# Pairing a helical minibinder with a mixed hydrophobic and polar surface

A site that mixes hydrophobic side chains with charges and amides poses two problems: a binder has to cover the nonpolar surface, and it has to compensate any polar group it takes away from water. Here that site belonged to a dinitrogenase iron-molybdenum cofactor biosynthesis domain-containing protein from a Chloroflexota bacterium.

Target sequence: MNSRLRKMRIVFGSNDGENIVPDHMGTAEHFYIFDLFEDGSSLLVEKRGNTSPEEEEGVHGDVKKLAVAINIFEDCDVVLGRRGSPNFVRMRDNTGFQPVVTRVASFDGAMSGLARSFDEIFALVERRKRGERPSDIPIVGRGG

Starting 64-residue minibinder: SERKEFAKAIEKFLKRLGKYNPKEKKKYDELIKEIKEVGNSDDEESEKKFKKIVKKVLKLIKFL

Here is the predicted structure of the unmutated complex.
């Protein structure tokens, strides 16, 4: 992987690591974080748990969950989901994230779609980093 | 302490949310006030309050 290429950091929720959850990202067992590079290559950066306090006893679970959420909020560029929901509109209007909708469930298909639209989405991400709040919510992954 | 550092991170985060969601800014400002109080104390009562604030903030960010 050539770190000098332009890249976007993508987060999505998944229960199996292969398919993006159909509902709100907050229902996913894990968050997956990838770097997508302008040449179409990608790299898994991190798989973060979003699950059960039972795995992290008591109060420590809530603290860790919030720390993960804050880091996602500040660390990631794009939130990838399967449906344009009211939560995506709130995210668009209230955060620095660029929401993107995929019409295909598979991670591979969605990332291919993102790669084909890299320049368009990267431009939106850069506008958000400059403090703009574009209203666009791109749709990728035109399956069949 | 770690609580004090994390309390500052939460405060910064809530200030950002208030910029993006003015209708809820009053609620966020109240939470910021609460988190500042517990960040300046290290007793057991403050730790319980801190954990309750963490749960409140988690509910606010359910859009993630």
């Amino acid at each position: 992987m050539n770190s000098r290429l332009r890249k976007m950091r993508i987060v999505f929720g998944s229960n199996d690591g292969e398919n993006i959850v159909p509902d709100h990202m907050g229902t996913a067992e894990h968050f997956y974080i990838f770097d997508l590079f302008e040449d179409g290559s990608s790299l898994l950066v991190e798989k973060r748990g979003n699950t059960s306090p039972e795995e992290e006893e008591g109060v420590h679970g809530d603290v860790k969950k919030l720390a993960v959420a804050i880091n996602i909020f500040e660390d990631c560029d794009v939130v990838l989901g399967r449906r344009g929901s009211p939560n995506f509109v709130r995210m668009r209007d209230n955060t620095g994230f660029q929401p993107v909708v995929t019409r295909v469930a598979s991670f591979d298909g969605a990332m291919s779609g993102l790669a084909r639209s890299f320049d368009e989405i990267f431009a939106l991400v850069e506008r958000r980093k400059r403090g703009e709040r574009p209203s666009d919510i791109p749709i990728v992954g035109r399956g069949g | 302490s770690e609580r004090k550092e994390f309390a500052k991170a939460i405060e910064k985060f809530l200030k950002r949310l208030g910029k993006y969601n003015p209708k809820e800014k009053k609620k966020y400002d109240e939470l910021i006030k609460e988190i500042k109080e517990v960040g300046n104390s290290d007793d057991e009562e403050s730790e319980k309050k801190f954990k309750k604030i963490v749960k409140k903030v988690l509910k606010l960010i359910k859009f993630l």

All effects on binding were estimated from computed structures, and none was tested experimentally. Each mutant was built on, and compared with, the best binder so far, called the working design. Residues belong to the binder unless marked as the target's.

## Helix 1 and the C-terminal end

The first mutant combined F6->M and Y20->F in helix 1, and the predicted verdict was stabilizing for binding. M6 kept target V63, L66 and A67 but gave up I70. Y20 had rested against target N94, T95 and R133; F20 lay on target T95 and G96 and made a backbone hydrogen bond to target R133. A ring without a hydroxyl may have suited this loop, although neither mutation was isolated. Both were carried forward.

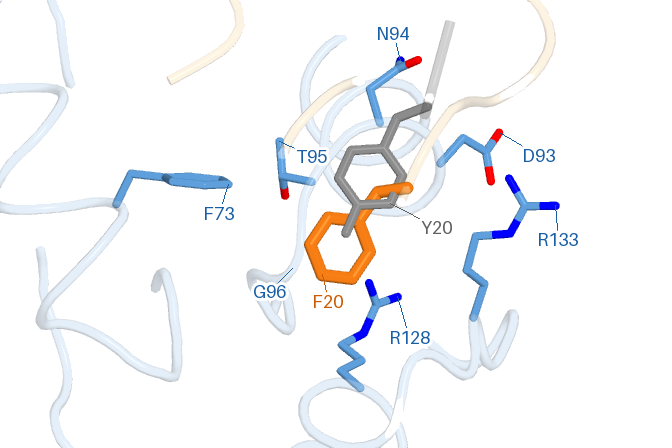
Y20->F, with the old side chain gray, the new one orange, and target residues including N94, T95, G96 and R133 blue. Dashes in these pictures mark polar contacts in a single prediction; the text goes by what most predictions agree on, which may be fewer bonds.

V54->A in helix 3, with L64->S in the tail, appeared to impair predicted binding severely. V54 had covered target D62, V63 and L66, while L64 had touched target F97 and shared a backbone hydrogen bond with target M25. The mutant could not be placed reliably, so lost hydrophobic packing was only a possible cause.

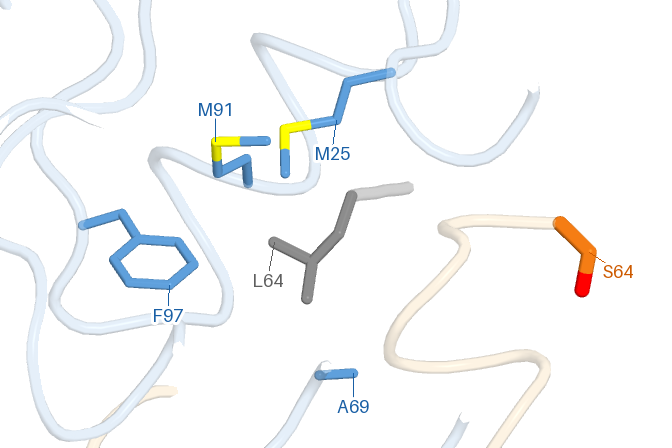
L64->S laid onto the earlier design's pose, near target M25, A69, M91 and F97.

The I10->Y, K55->R mutant probably bound far less strongly, according to the prediction. I10 in helix 1 had leaned on target L66, whereas K55 in helix 3 had only grazed target D62. No trustworthy pose emerged, but tyrosine may have been too bulky at position 10.

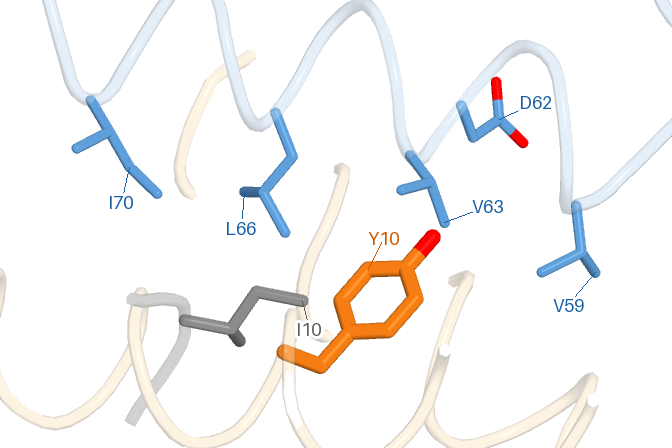
I10->Y beside target V63, L66 and I70.

With K62->G and L64->N in the tail, predicted affinity went sharply up. K62 had lacked a steady partner, and G62 brushed target N87 and M91. N64 traded leucine's contacts with target M25 and F97 for hydrogen bonds to target N87 and R90. Elsewhere, N21 switched from target N94 to D93 and R133, Y28 hydrogen-bonded to target N94, and F63 left target T95. Glycine's flexibility may have let the tail resettle beside polar partners. Both mutations joined the working design.

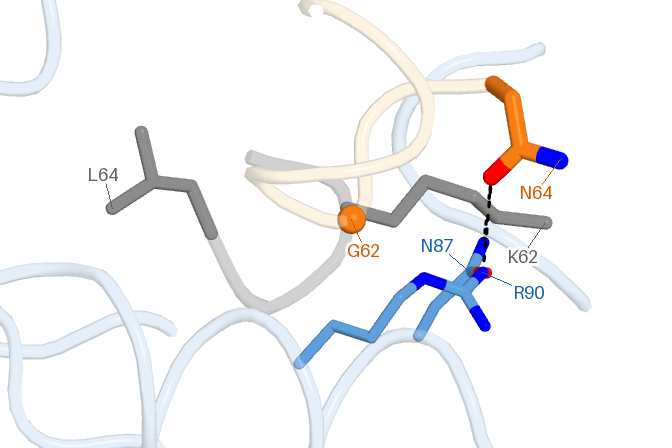
L64->N and K62->G near target N87 and R90, with the old binder laid onto the new pose.

## Helix 3 and the polar rim

In the mutant with Y28->M in helix 2 and L58->I in helix 3, the modeled interaction was weakened. Methionine lost tyrosine's hydrogen bond to target N94, while I58 retained target D62, K65 and L66. F20 also slipped off target N94, T95 and G96, suggesting that the cost lay along that stretch.

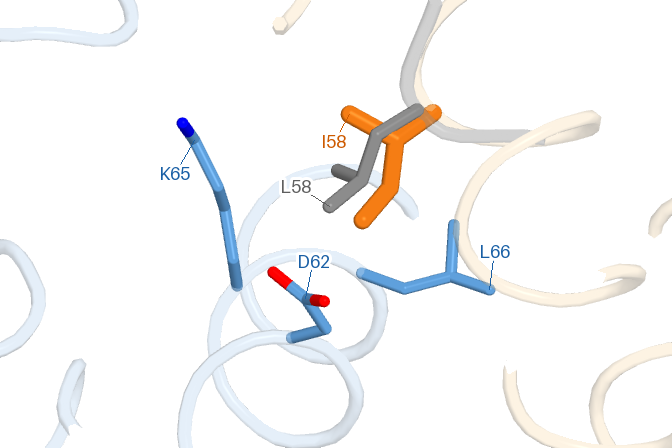
L58->I against target D62, K65 and L66.

For K51->Y in helix 3 and G62->K in the tail, the computed verdict was strongly destabilizing for binding. Y51 added target V63 to the existing contact with target V59, and K62 scarcely reached target R90. L17 left target T95, and N21 returned from target D93 and R133 to N94. That reversal fitted a role for glycine at 62, without proving one.

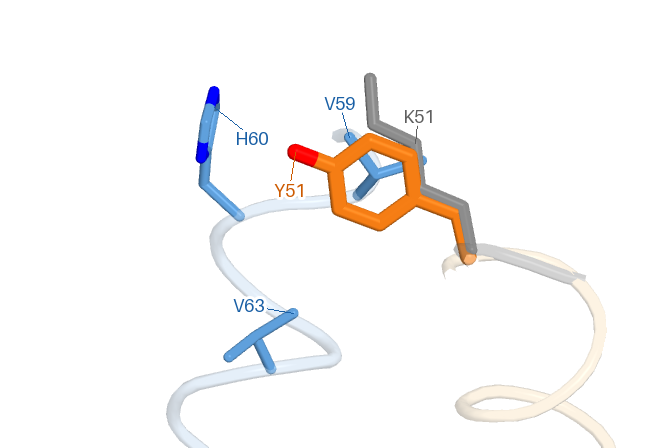
K51->Y near target V59, H60 and V63, with the old binder laid onto the new pose.

N21->H, in the loop after helix 1, together with K51->V appeared to impair modeled binding. Valine still touched target V59. Histidine lay against target N94 and R133 but lacked asparagine's hydrogen bonds to target R133 and the D93 backbone, and R16 lost its salt bridge with target E74. These polar losses plausibly explained the decline.

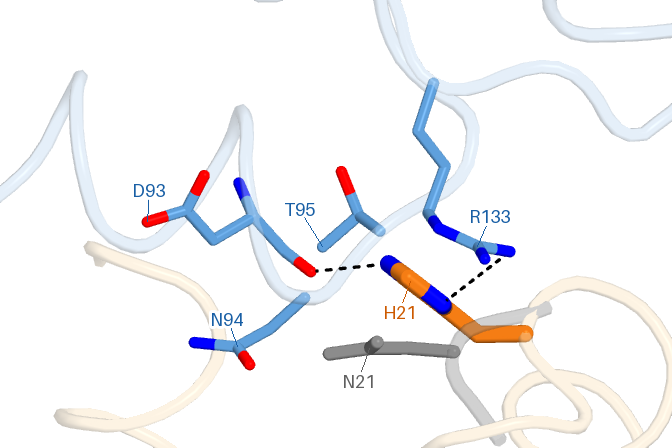
N21->H among target D93, N94, T95 and R133.

## The pocket around target M25

The F20->L, F63->H mutant was expected to bind far less strongly. L20 kept a backbone hydrogen bond to target R133 but none of the ring's packing. In the tail, F63 had nestled among target M25, F31, A69, F73 and M91, of which the more polar histidine reached only A69. Either loss could have mattered.

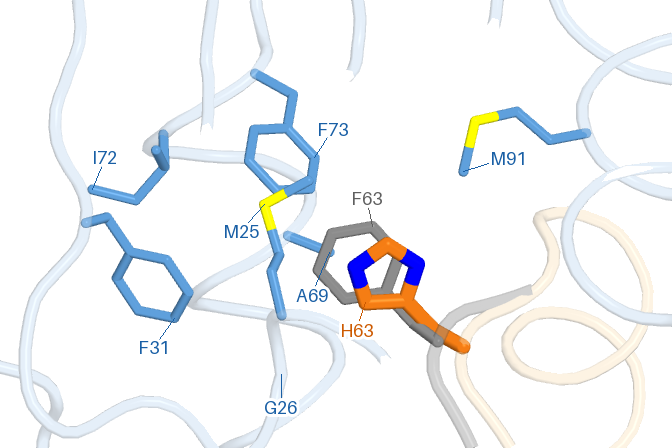
F63->H among target M25, F31, A69, F73 and M91.

With K55->E and F63->K, computed affinity went steeply down. No dependable pose was found. By inference, glutamate would have faced a like charge at target D62, which K55 had touched, and lysine would have brought a charge into the hydrophobic pocket that held F63.

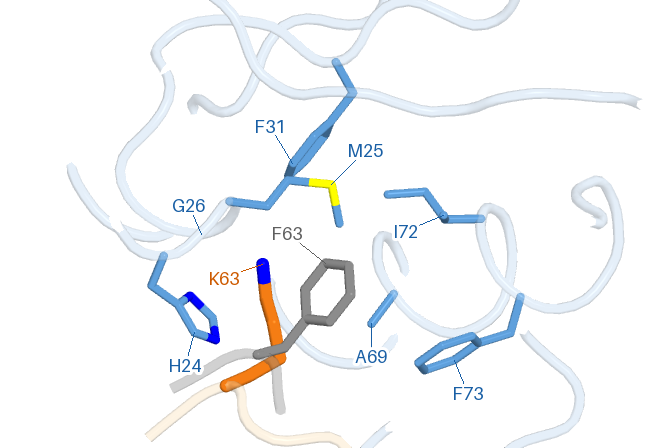
F63->K near target M25, F31, A69 and F73.

## The faces of helices 1 and 3

In the L17->M, K59->E mutant, the predicted interaction was weakened. Position 17 in helix 1 shifted from target T95 to N94, which Y28 stopped packing against. In helix 3, E59 kept the backbone hydrogen bond to target R90 but lost lysine's packing there, and its negative charge produced no salt bridge.

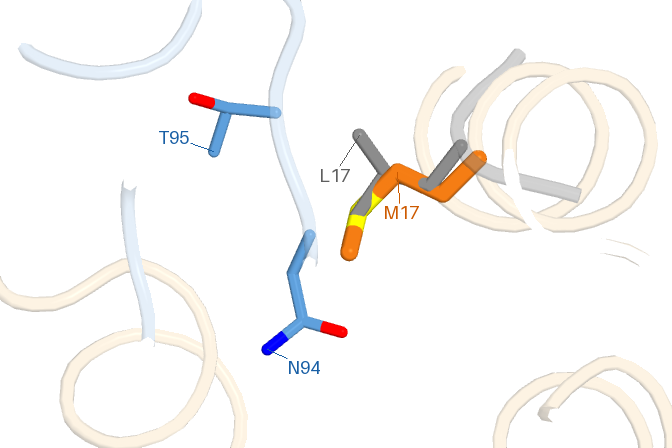
L17->M beside target N94 and T95.

M6->I in helix 1 and L60->A in helix 3 were jointly predicted to destabilize binding. I6 held target V63 but lost L66 and A67. A60 kept only the backbone hydrogen bond to target N94, and Y28 also lost its packing there. The shorter side chains apparently covered too little.

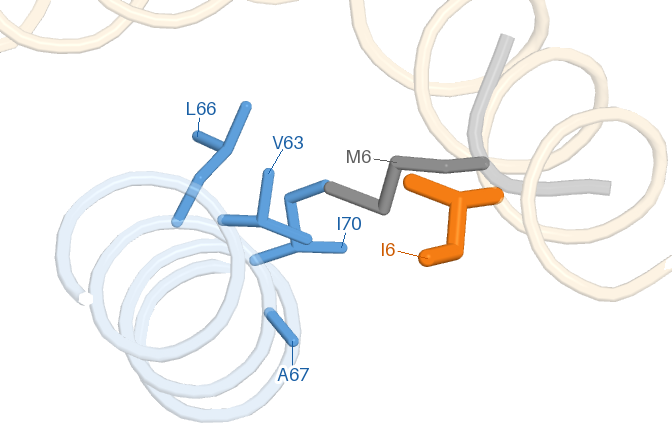
M6->I facing target V63, L66, A67 and I70.

K51->R and L58->M, both in helix 3, appeared to impair computed binding greatly. Arginine gained a salt bridge with target D62 and a hydrogen bond to the target V59 backbone. M58 lost target D62, and N64 lost its bond to target N87. This mixed exchange did not readily explain so large a decline.

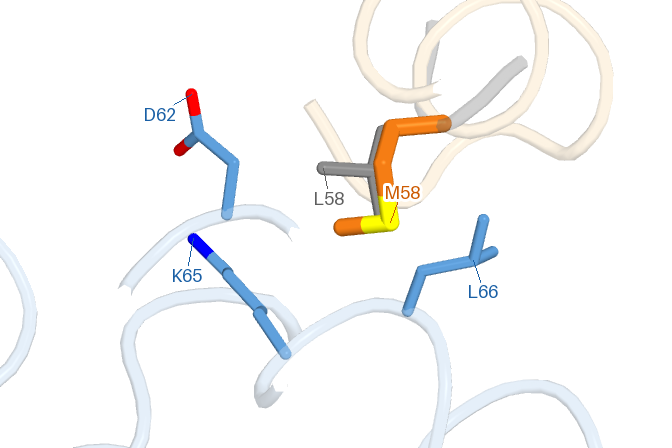
L58->M against target D62, K65 and L66.

The helix 1 mutant with L17->M and F20->Y probably bound far less strongly, as modeled. M17 stayed on target T95, but Y20 lost packing against target N94, T95 and R133, and N64 again lost its bond to target N87. The milder decline of the earlier M17 mutant suggested that the restored hydroxyl was unfavorable.

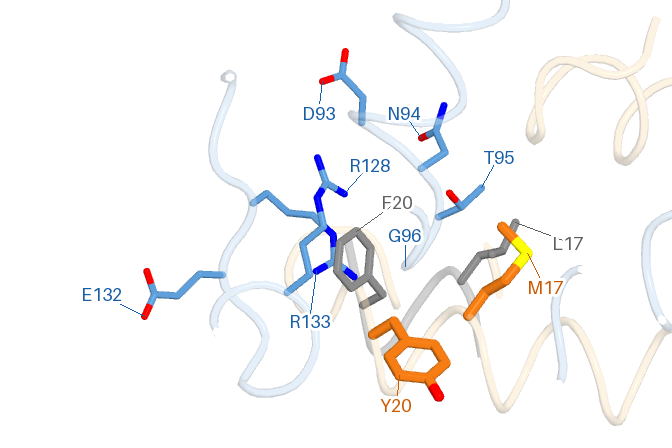
F20->Y and L17->M near target N94, T95, G96 and R133.

With L17->V in helix 1 and I61->V in helix 3, predicted affinity fell markedly. V17 moved from target T95 to N94, where Y28 lost its packing, while V61 retained target F73 and T95. Trimming both side chains may have loosened the fit around target T95.

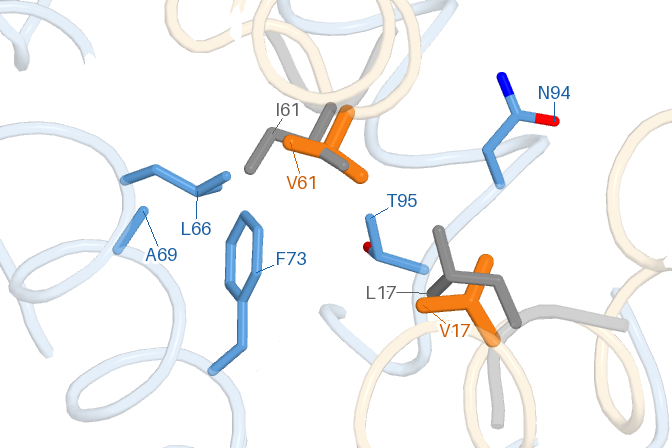
I61->V and L17->V near target F73, N94 and T95.

## Around target N94 and L66

In the Y28->F, N64->S mutant, the modeled interaction was roughly preserved. F28 still rested on target N94 without the hydrogen bond, and S64 reached target N87 and R90 through backbone hydrogen bonds. Neither the hydroxyl at 28 nor the amide at 64 seemed essential. The working design stayed unchanged.

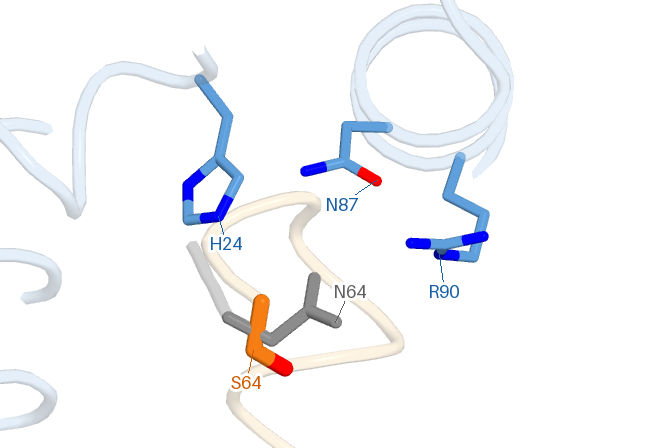
N64->S beside target H24, N87 and R90.

For K27->T in helix 2 and V54->L in helix 3, the predicted verdict was strongly destabilizing for binding. Threonine gave up only a glancing contact with target N94. Leucine, although larger than valine, lost target L66, and L58 came away from target D62. The extra bulk may have shifted helix 3.

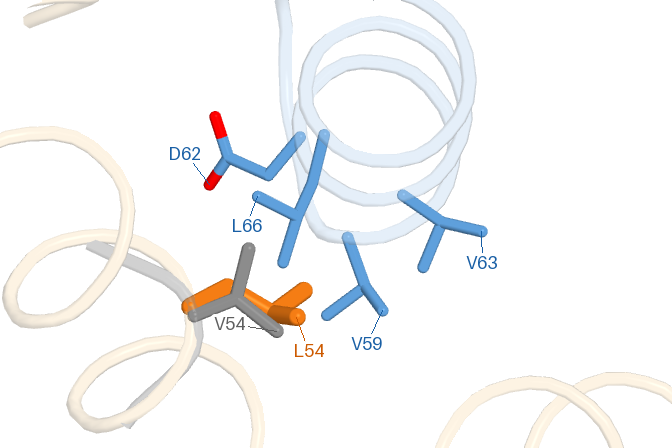
V54->L among target V59, D62, V63 and L66.

K51->D and L60->Q in helix 3 appeared to improve predicted binding. D51 left target V59 and just grazed target V63. Q60 retained leucine's packing and backbone hydrogen bond with target N94 and added a side-chain hydrogen bond. N21 also bonded to target N94, while Y28 withdrew. Pairing amide with amide was a plausible benefit, though inseparable from the charge reversal at 51. Both mutations were kept.

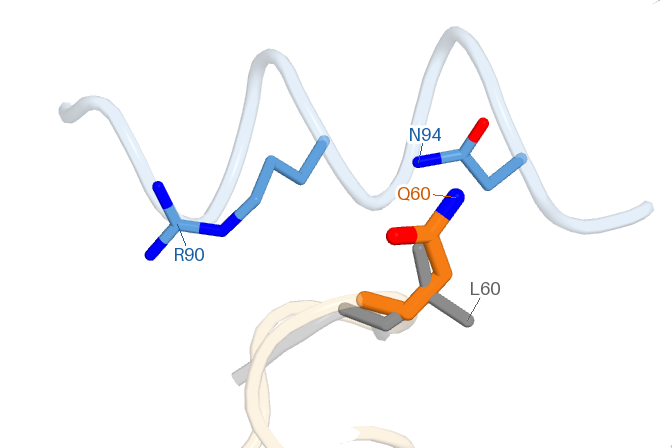
L60->Q beside target R90 and N94.

## The whole interface

The best design carried F6->M, Y20->F, K51->D, L60->Q, K62->G and L64->N. It had a confidently modeled interface and was predicted to bind far better than the start.

Final sequence: SERKEMAKAIEKFLKRLGKFNPKEKKKYDELIKEIKEVGNSDDEESEKKFDKIVKKVLKQIGFN

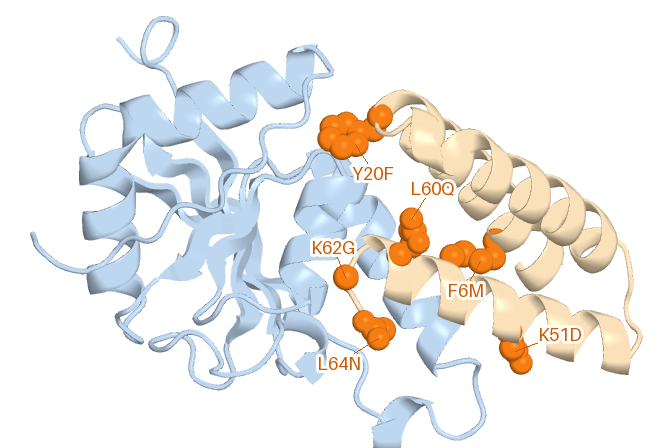
The final complex, with the target pale blue, the binder pale orange, and side chains that differ from the start as orange spheres.

The predictions favored closely sized hydrophobic side chains around target V63 and L66: M6, I10, V54, V57 and L58. They also favored L17, F20 and I61 around target T95, and F63 in the pocket lined by target M25, A69 and M91. F13 covered target I70 and F73, while R16 and K55 formed salt bridges with target E74 and D62.

At the rim, they favored the amides of N21 and Q60 near target N94, and a tail with glycine at 62 and a small polar residue at 64, although the hydrogen bonds of N64 did not persist in the final model. They argued against resizing V54, enlarging I10, replacing L17, F20 or L58, and putting a polar or charged residue at 63. Because mutations always came in pairs, each single-position preference remained an inference.